# Fitting a nanobody to a PTS sugar transporter IIB subunit

The starting design was a nanobody (VHH) that laid CDR2 and CDR3 along a β-strand and the neighbouring helices of its target, the PTS sugar transporter subunit IIB from Bacillales. All structures and binding outcomes described here were computed by a predictive model, and none was measured.

Target sequence: MKILLCCAAGMSTSLLVRKLQSLVSKEKKGYVIQAMDQDSAEVHLKNFDVVLIGPQIRYTLPRLKKIGESYEIPVEVINPTDYGRNNVEAILAFAEQLFSKKQEKLD

Starting nanobody: EVQLVESGGGLVQAGGSLRLSCAASGFDVSDNLMGWYRQAPGKQRVVVASIINQGFPIYSNSVKGRFTISRDNAKNTVYLQMNSLKPEDTAVYYCAKNDVFIISSSDADADYWGQGTQVTVSS

The predicted pose of the binder on its target:
Amino acid sequence: MKILLCCAAGMSTSLLVRKLQSLVSKEKKGYVIQAMDQDSAEVHLKNFDVVLIGPQIRYTLPRLKKIGESYEIPVEVINPTDYGRNNVEAILAFAEQLFSKKQEKLD
Amino acid sequence: EVQLVESGGGLVQAGGSLRLSCAASGFDVSDNLMGWYRQAPGKQRVVVASIINQGFPIYSNSVKGRFTISRDNAKNTVYLQMNSLKPEDTAVYYCAKNDVFIISSSDADADYWGQGTQVTVSS
């Protein structure tokens, strides 16, 4: 599973990304996690399986979700509490839930 | 001390190839978001390619399929293989290190830069 994290630039986002990558590596899930700003995410969204939007830029959801629909890629905003507390287990579980719903639709 | 030294630029005919190198010191390229950027005459510096640990390379649309970013962790070096070069690829190419681990369409998040290497593609 390839996860795109669309977020605003900042130190807290950098820490979240590193923790999430560490969790995926430690659990040996073989997932890819890459973070981008909204302009880069718009261009590269098609290369991912799931898109998570940081709550600080949730206003981008309508635009990015429309693009994701054309590629059958789920796009959703991360729970602000989980994001703010770096609850990477919950964020990863959210991504897995979105991916699982995509697979159900394809069946 | 963080240092980035680019090399491998030059003059080449359209359709030709060049390989740029970025020798890094003061940090490990394997643990960082590394990127190649370019600045054409009279234009803003823009991202060309990015590579991060545990990820896959990301390319701008203008170079996808022609350019390949890679790294050699043992040499602490990042490369840009540029094939099928076009006159519009003419620019100064910069290697950069990004401390915020966010791939951006601009250079706003890059913290350390090399001196740049000139690439000129003649028609």

Residues are numbered sequentially along each chain, without an antibody numbering scheme.

The target strand running from V32 to M36 formed the middle of the site. From CDR2, I52 rested against target Q34, and I58 against target M36 and H44. Binder F56 lay among target K2, V32, Q34, N47 and F48, with its backbone hydrogen-bonded to Q34.

From CDR3, I102 nestled against target C7, A9, T13, A35 and M36, while I103 paired its backbone with those of target A35 and D37. Binder F101 leaned on target R18, and binder V100, S104 and S105 hydrogen-bonded to target S14, D37 and S40, respectively. In the framework, K64 sat near the similarly charged target K46.

## Along the central strand

Trial 1 combined I58L in CDR2 with D109F in CDR3, and the pair was favored by the calculation. L58 stayed against target H44 but gave up M36. F109 settled against target A9, which the aspartate had only grazed, while binder I102 lost its own contact there. An aromatic ring is plausibly a better neighbour for an alanine methyl than a carboxylate is, though neither mutation was tested alone. Both were carried forward in the current lead.

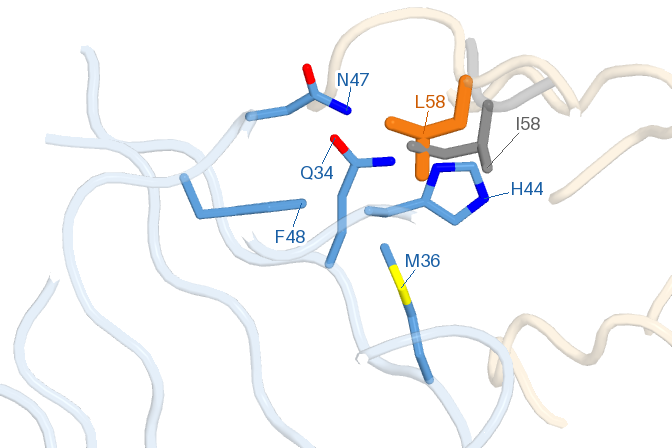
I58L, with the old side chain in gray, the new one in orange and target Q34, M36, H44, N47 and F48 in blue. These views use one predicted model apiece and draw its polar contacts as dashes; only those that persist from model to model count as bonds in the text.

Trial 2, I52N in CDR2, was predicted to be highly advantageous. In the current lead, the isoleucine had only brushed target Q21 and Q34, whereas asparagine hydrogen-bonded to Q34 and the backbone of target I33. Binder N53 and Q54 also gained hydrogen bonds to target Q21, and the backbone of binder D31 gained one to target R18. Binder F56 lost its bond to target Q34 and its contact with N47. A small amide probably satisfied polar groups on the strand that a hydrocarbon could not. This variant became the current lead.

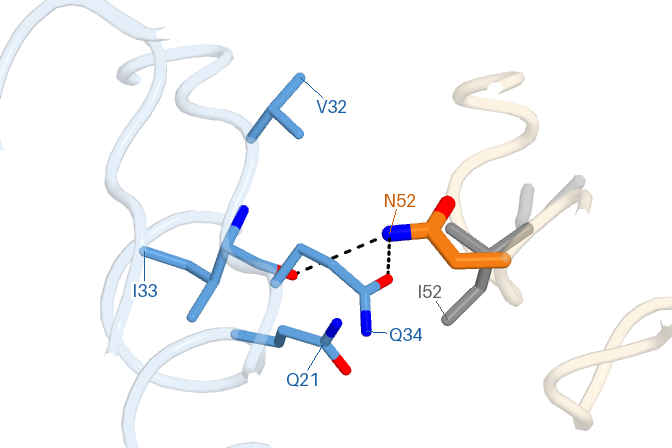
I52N beside target Q21, V32, I33 and Q34.

## CDR3 and its neighbours

In trial 3, the CDR3 mutation V100G was predicted to be tolerated, with no real change. Valine had made only glancing contact with target G10 and S14, and glycine formed a backbone hydrogen bond to S14. The valine side chain seemed dispensable, but the current lead stayed as it was.

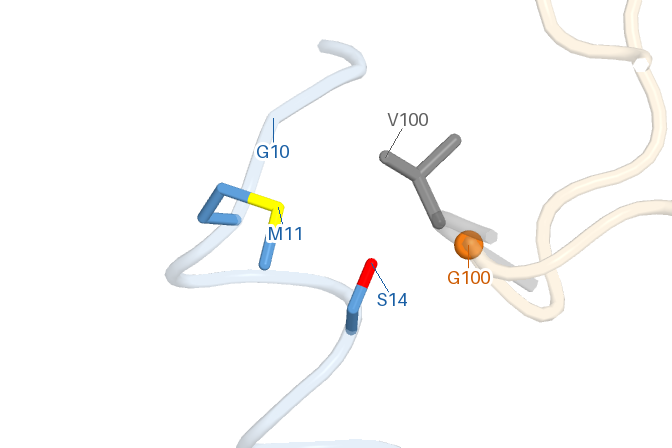
V100G near target G10, M11 and S14.

Trial 4 paired F56Y in CDR2 with I103H in CDR3 and came out neutral in the calculation. Tyrosine covered target K2, V32 and F48 just as phenylalanine had. H103 kept the contact with target M36 and the backbone pairing with A35, though not with D37. Binder L58 shifted from target N47 to Q34, and binder D31 lost its bond to target R18. The new rings apparently preserved enough of the old packing to break even. Neither was retained.

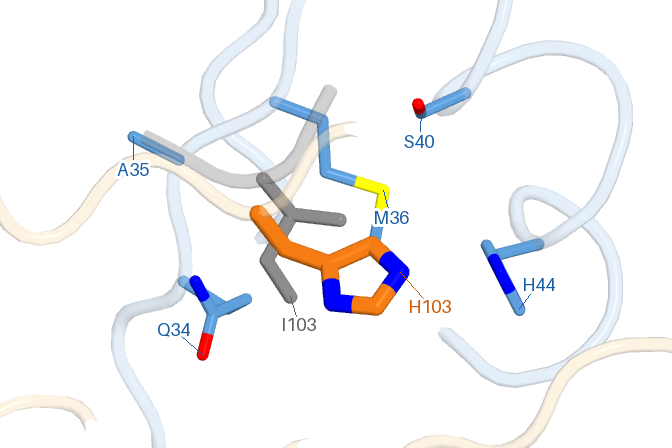
I103H among target Q34, A35, M36, S40 and H44.

The CDR3 mutations of trial 5, D99A and F109G, were predicted to be severely damaging. D99 had skimmed target S14 and F109 had rested on target A9, but the variant could not be placed reliably on the target, so there were no new contacts to interpret. Removing both side chains and adding a flexible glycine may have unsettled the loop.

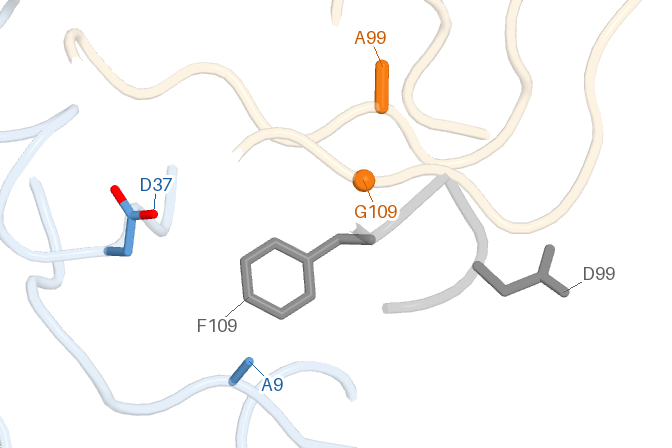
F109G and D99A, with the variant overlaid on the earlier design's pose, near target A9 and D37.

Trial 6 introduced V100G, F101N and A110I into CDR3, a combination the calculation favored. G100 made its backbone hydrogen bond to target S14. N101 gave up the ring's contact with target R18 while keeping a backbone bond to target Q34, and position 110 had no lasting contact before or after. Since V100G alone had been neutral, the gain presumably needed at least one of the other mutations, but the contacts did not show which. All three passed into the current lead.

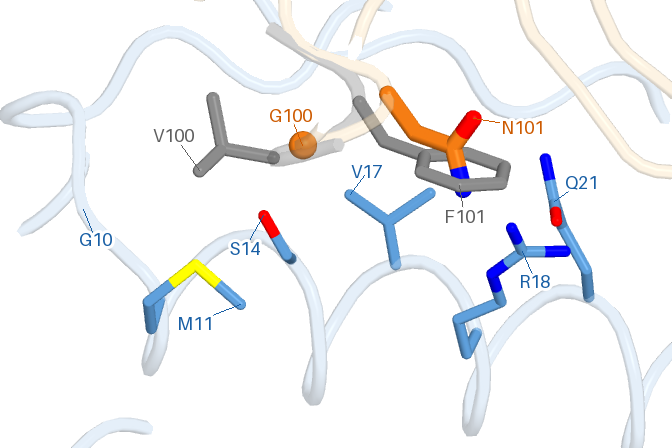
F101N and V100G alongside target G10, M11, S14, V17, R18 and Q21.

## CDR2 around target Q21 and the strand

Trial 7, with N52S and Y59Q in CDR2 and S105W in CDR3, was strongly disfavored by the calculation. S52 lost the asparagine's hydrogen bonds to target I33 and Q34, perhaps because it was too short. Position 59 remained at the fringe of target H44. W105 lay against target D39 and kept the backbone bond to S40, but no longer bonded to target D37. The losses in either loop could have been responsible.

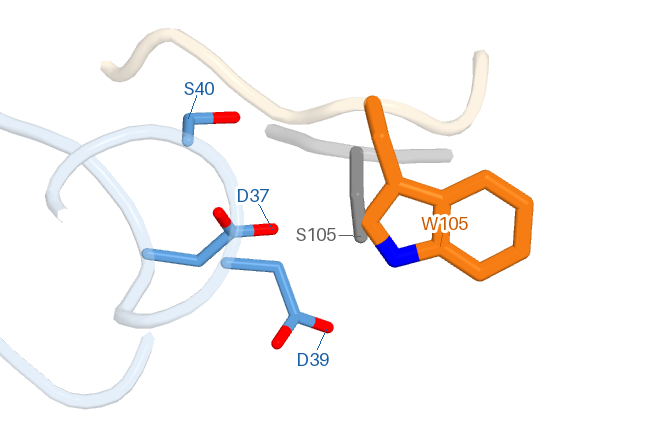
S105W next to target D37, D39 and S40.

F56Q, alone in trial 8, was predicted to be very damaging. The ring had spanned target K2, V32 and F48, while glutamine reached only V32. The disturbance spread through CDR2: N52 lost its bond to the target I33 backbone, Q54 lost its bond to target Q21, and L58 moved from target N47 to M36. Given that tyrosine had been tolerated in trial 4, an aromatic ring here probably both covered a nonpolar patch and steadied the loop.

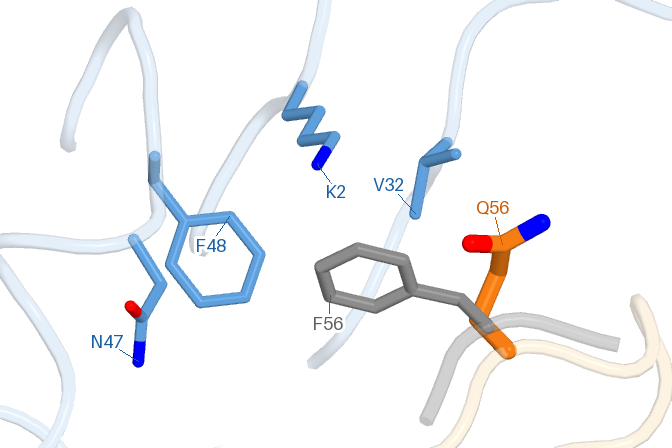
F56Q facing target K2, V32, N47 and F48.

Trial 9 placed charges in CDR2 with N52D and N53R, and the calculation heavily disfavored it. Aspartate resembles asparagine in shape, but its charged side chain cannot donate a hydrogen bond, and the bonds to target I33 and Q34 disappeared. R53 still bonded to target Q21 but lay against the positive target R18. Binder D31 gained a salt bridge to that arginine, yet binder Q54 lost its bond to target Q21, and F56 came away from target K2 and F48. The missing donor, charge repulsion or both may have been at fault.

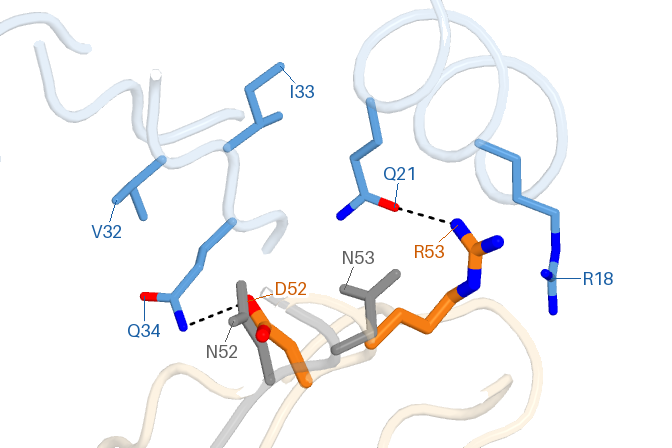
N52D and N53R with target R18, Q21, V32, I33 and Q34.

In trial 10, Q54I in CDR2 was predicted to do severe damage. Glutamine had lain against target Q21 and V32 while hydrogen-bonding to Q21 and the backbones of target Y31 and I33. Isoleucine retained only the V32 contact. With no polar group on its side chain, it presumably could not bridge the target's helix and strand.

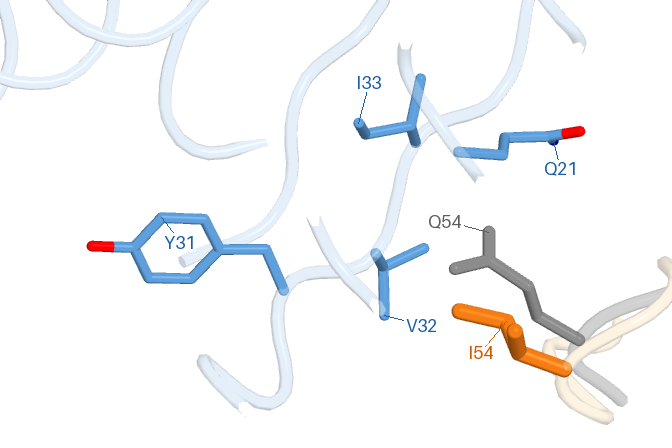
Q54I beside target Q21, Y31, V32 and I33.

Trial 11 combined N53I in CDR2 with N101D and F109G in CDR3 and was disfavored by the calculation. I53 touched target Q21 without hydrogen-bonding to it, and binder Q54 lost its bond there too. G109 no longer reached target A9. D101 formed a salt bridge with target R18, but any benefit from it seemed to be outweighed by the other changes.

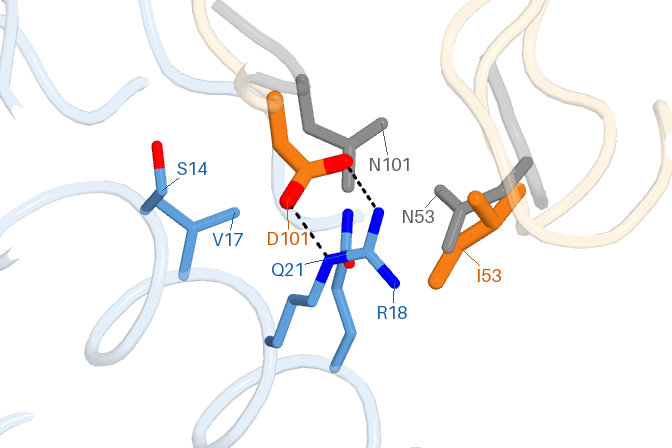
N101D and N53I near target S14, V17, R18 and Q21.

## CDR3 and the rim of the site

Trial 12, G100S, was predicted to be tolerated without any advantage. Serine kept the backbone hydrogen bond to target S14, and neighbouring binder N101 picked up a contact with target V17 and a bond to target Q21. Together with trial 3, this suggested that valine, glycine and serine served about equally well here. The current lead kept glycine.

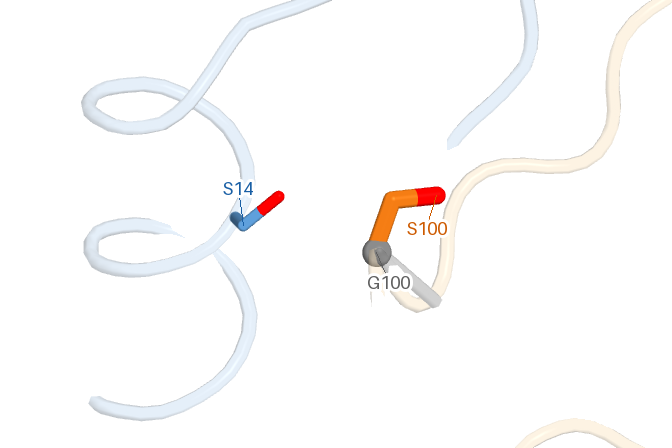
G100S next to target S14.

For trial 13, D28T in CDR1 and N98Y in CDR3, the calculation showed no preference. Neither position engaged the target consistently before or after, which fitted the flat result. The backbone bond from binder G100 to target S14 dropped out, and the mutations were not kept.

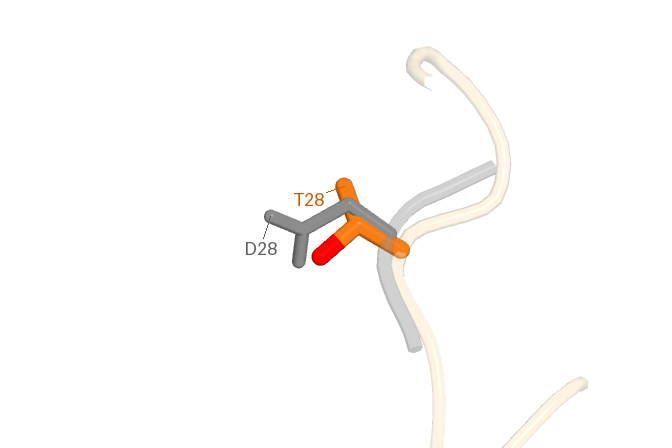
D28T, with no target residue close enough to be drawn.

Trial 14 tested I103T in CDR3, which was predicted to be damaging. Threonine preserved the backbone pairing with target A35 and D37 and the contact with M36, and it replaced packing against target Q34 with a hydrogen bond. Binder L58 gained a contact with target M36, while binder S105 lost its side-chain bond to target D37. Because the larger, polar histidine had been tolerated alongside F56Y, lost bulk seemed a likelier cause than polarity alone.

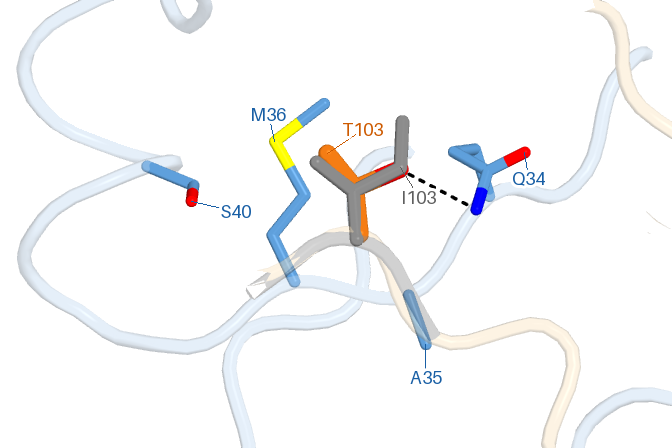
I103T among target Q34, A35, M36 and S40.

Y59R in CDR2 joined N101T and S105A in CDR3 for trial 15, and the set was disfavored by the calculation. R59 stayed marginal to target H44. T101 added hydrogen bonding to target S14 and contacts with V17 and R18. A105 kept its backbone bonds but lacked the hydroxyl that had bonded to target D37. The bonds from binder K64 to target N47 and from binder G100 to target S14 also vanished. The loss at D37 echoed trials 7 and 14, although S105A was never isolated.

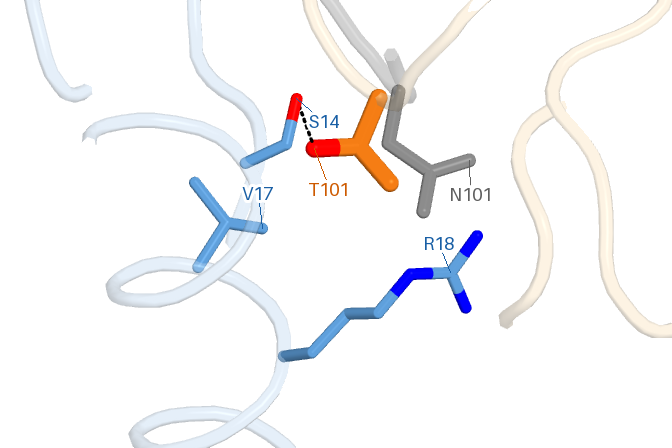
N101T against target S14, V17 and R18.

## The CDR2 turn and the base of CDR3

Trial 16 made the CDR2 mutation Q54S, and the calculation disfavored it. Serine only grazed target Y31 and V32 and reproduced none of glutamine's hydrogen bonds. New bonds appeared from the binder D99 backbone to target R18 and from binder N101 to target Q21, but apparently did not compensate. Position 54 seemed to need reach as well as polarity.

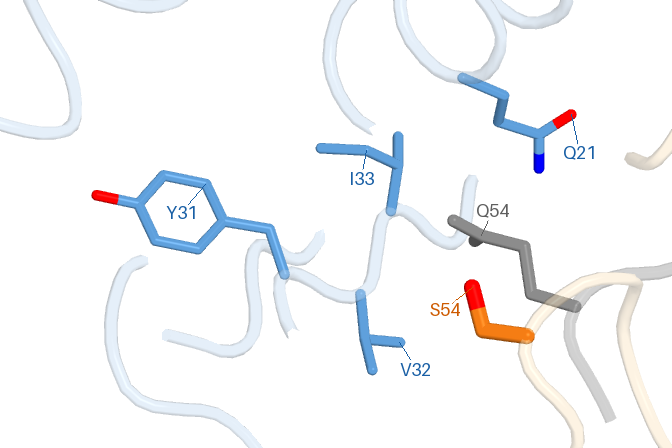
Q54S near target Q21, Y31, V32 and I33.

N98Y, on its own in trial 17, was predicted to be neutral. As in trial 13, neither side chain held a contact with the target, and binder G100 lost its bond to target S14. That bond had now come and gone without moving the outcome, so it probably contributed little. The current lead was unchanged.

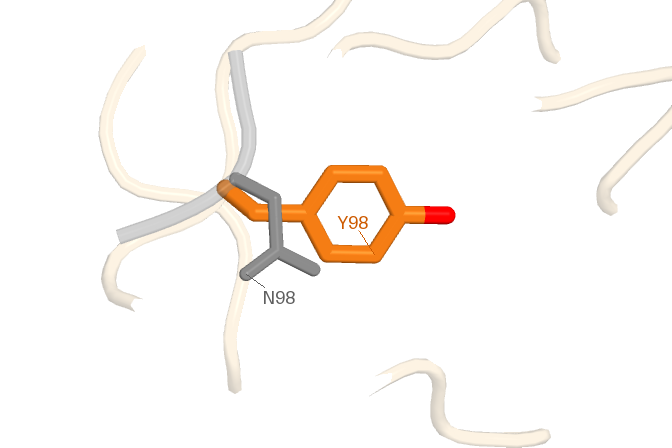
N98Y, with no target residue near enough to show.

In trial 18, Q54Y was strongly disfavored by the calculation. Tyrosine lay against target Q21, V32 and I33 and hydrogen-bonded to the Q21 backbone. However, glutamine's bonds to the backbones of target Y31 and I33 were gone, as was the bond from binder N52 to target I33. Like isoleucine and serine, tyrosine failed to bond to this stretch of backbone, which was the likeliest common explanation.

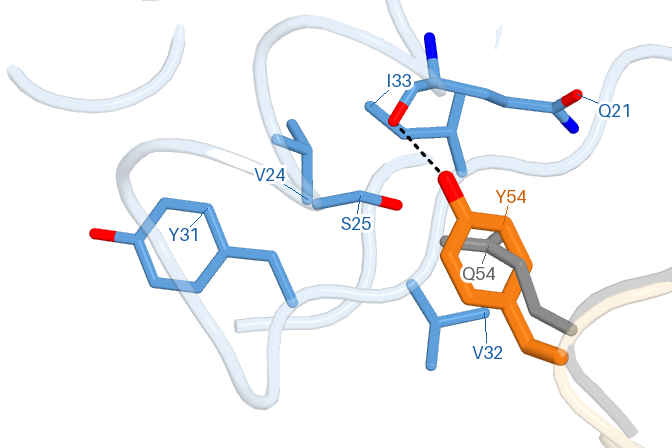
Q54Y with target Q21, V24, S25, Y31, V32 and I33.

Trial 19, N52R in CDR2, was predicted to be highly damaging. Arginine rested against target Q21 and made none of asparagine's bonds to target I33 and Q34. Binder N53 and Q54 both lost their hydrogen bonds to target Q21, with Q54 turning to target S25, while binder F56 regained its early contacts with target Q34 and N47. The long side chain probably crowded a space suited to a compact amide and rearranged the loop.

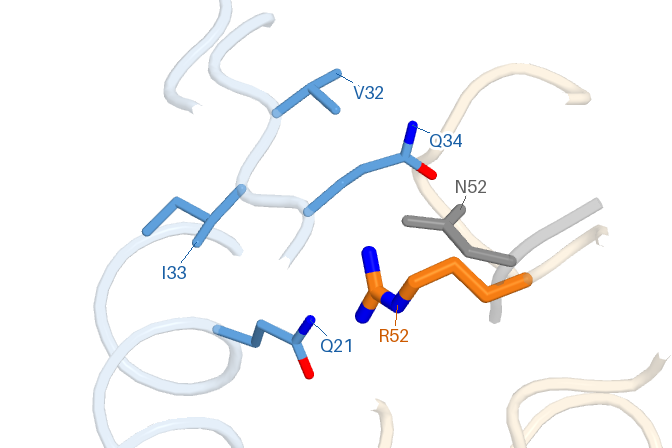
N52R beside target Q21, V32, I33 and Q34.

## The whole interface

The best design was the one from trial 6, carrying I52N, I58L, V100G, F101N, D109F and A110I. The calculation favored it strongly over the starting nanobody, and its interface was predicted with confidence.

Final nanobody: EVQLVESGGGLVQAGGSLRLSCAASGFDVSDNLMGWYRQAPGKQRVVVASINNQGFPLYSNSVKGRFTISRDNAKNTVYLQMNSLKPEDTAVYYCAKNDGNIISSSDAFIDYWGQGTQVTVSS

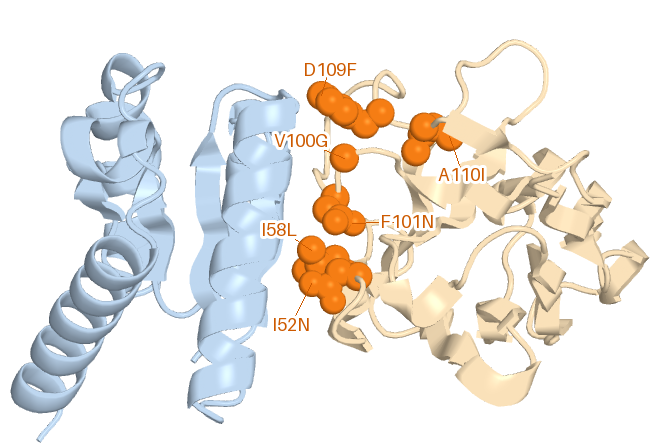
The final complex, with the target in pale blue, the binder in pale orange and the side chains that differ from the start as orange spheres.

Against this target, the predictions most clearly favored neutral amides in CDR2. Binder N52 bonded to target Q34 and the I33 backbone, and binder Q54 linked target Q21 to the backbones of Y31 and I33. Binder N53 also bonded to target Q21, though it was never changed alone. Beside them, the predictions favored an aromatic ring at binder position 56 over target K2, V32 and F48, with binder L58 covering target H44, N47 and F48.

In CDR3, the favored design placed nonpolar I102 and F109 by target A9, and a bulky residue at 103 against target M36 with its backbone paired to the strand. Binder S104 and S105 supplied hydrogen bonds to target D37. Binder positions 28, 98 and 100 accepted the substitutions tried.

The predictions argued against hydrophobic or charged residues at binder position 52, nonpolar, short or aromatic replacements at 54, removing the ring at 56, and shrinking 103. Glycine at 109 was also suspect, although it appeared only with other mutations. Added salt bridges to target R18 did not rescue variants that had lost CDR2 hydrogen bonds, so the predictions favored keeping that network intact over adding contacts around it.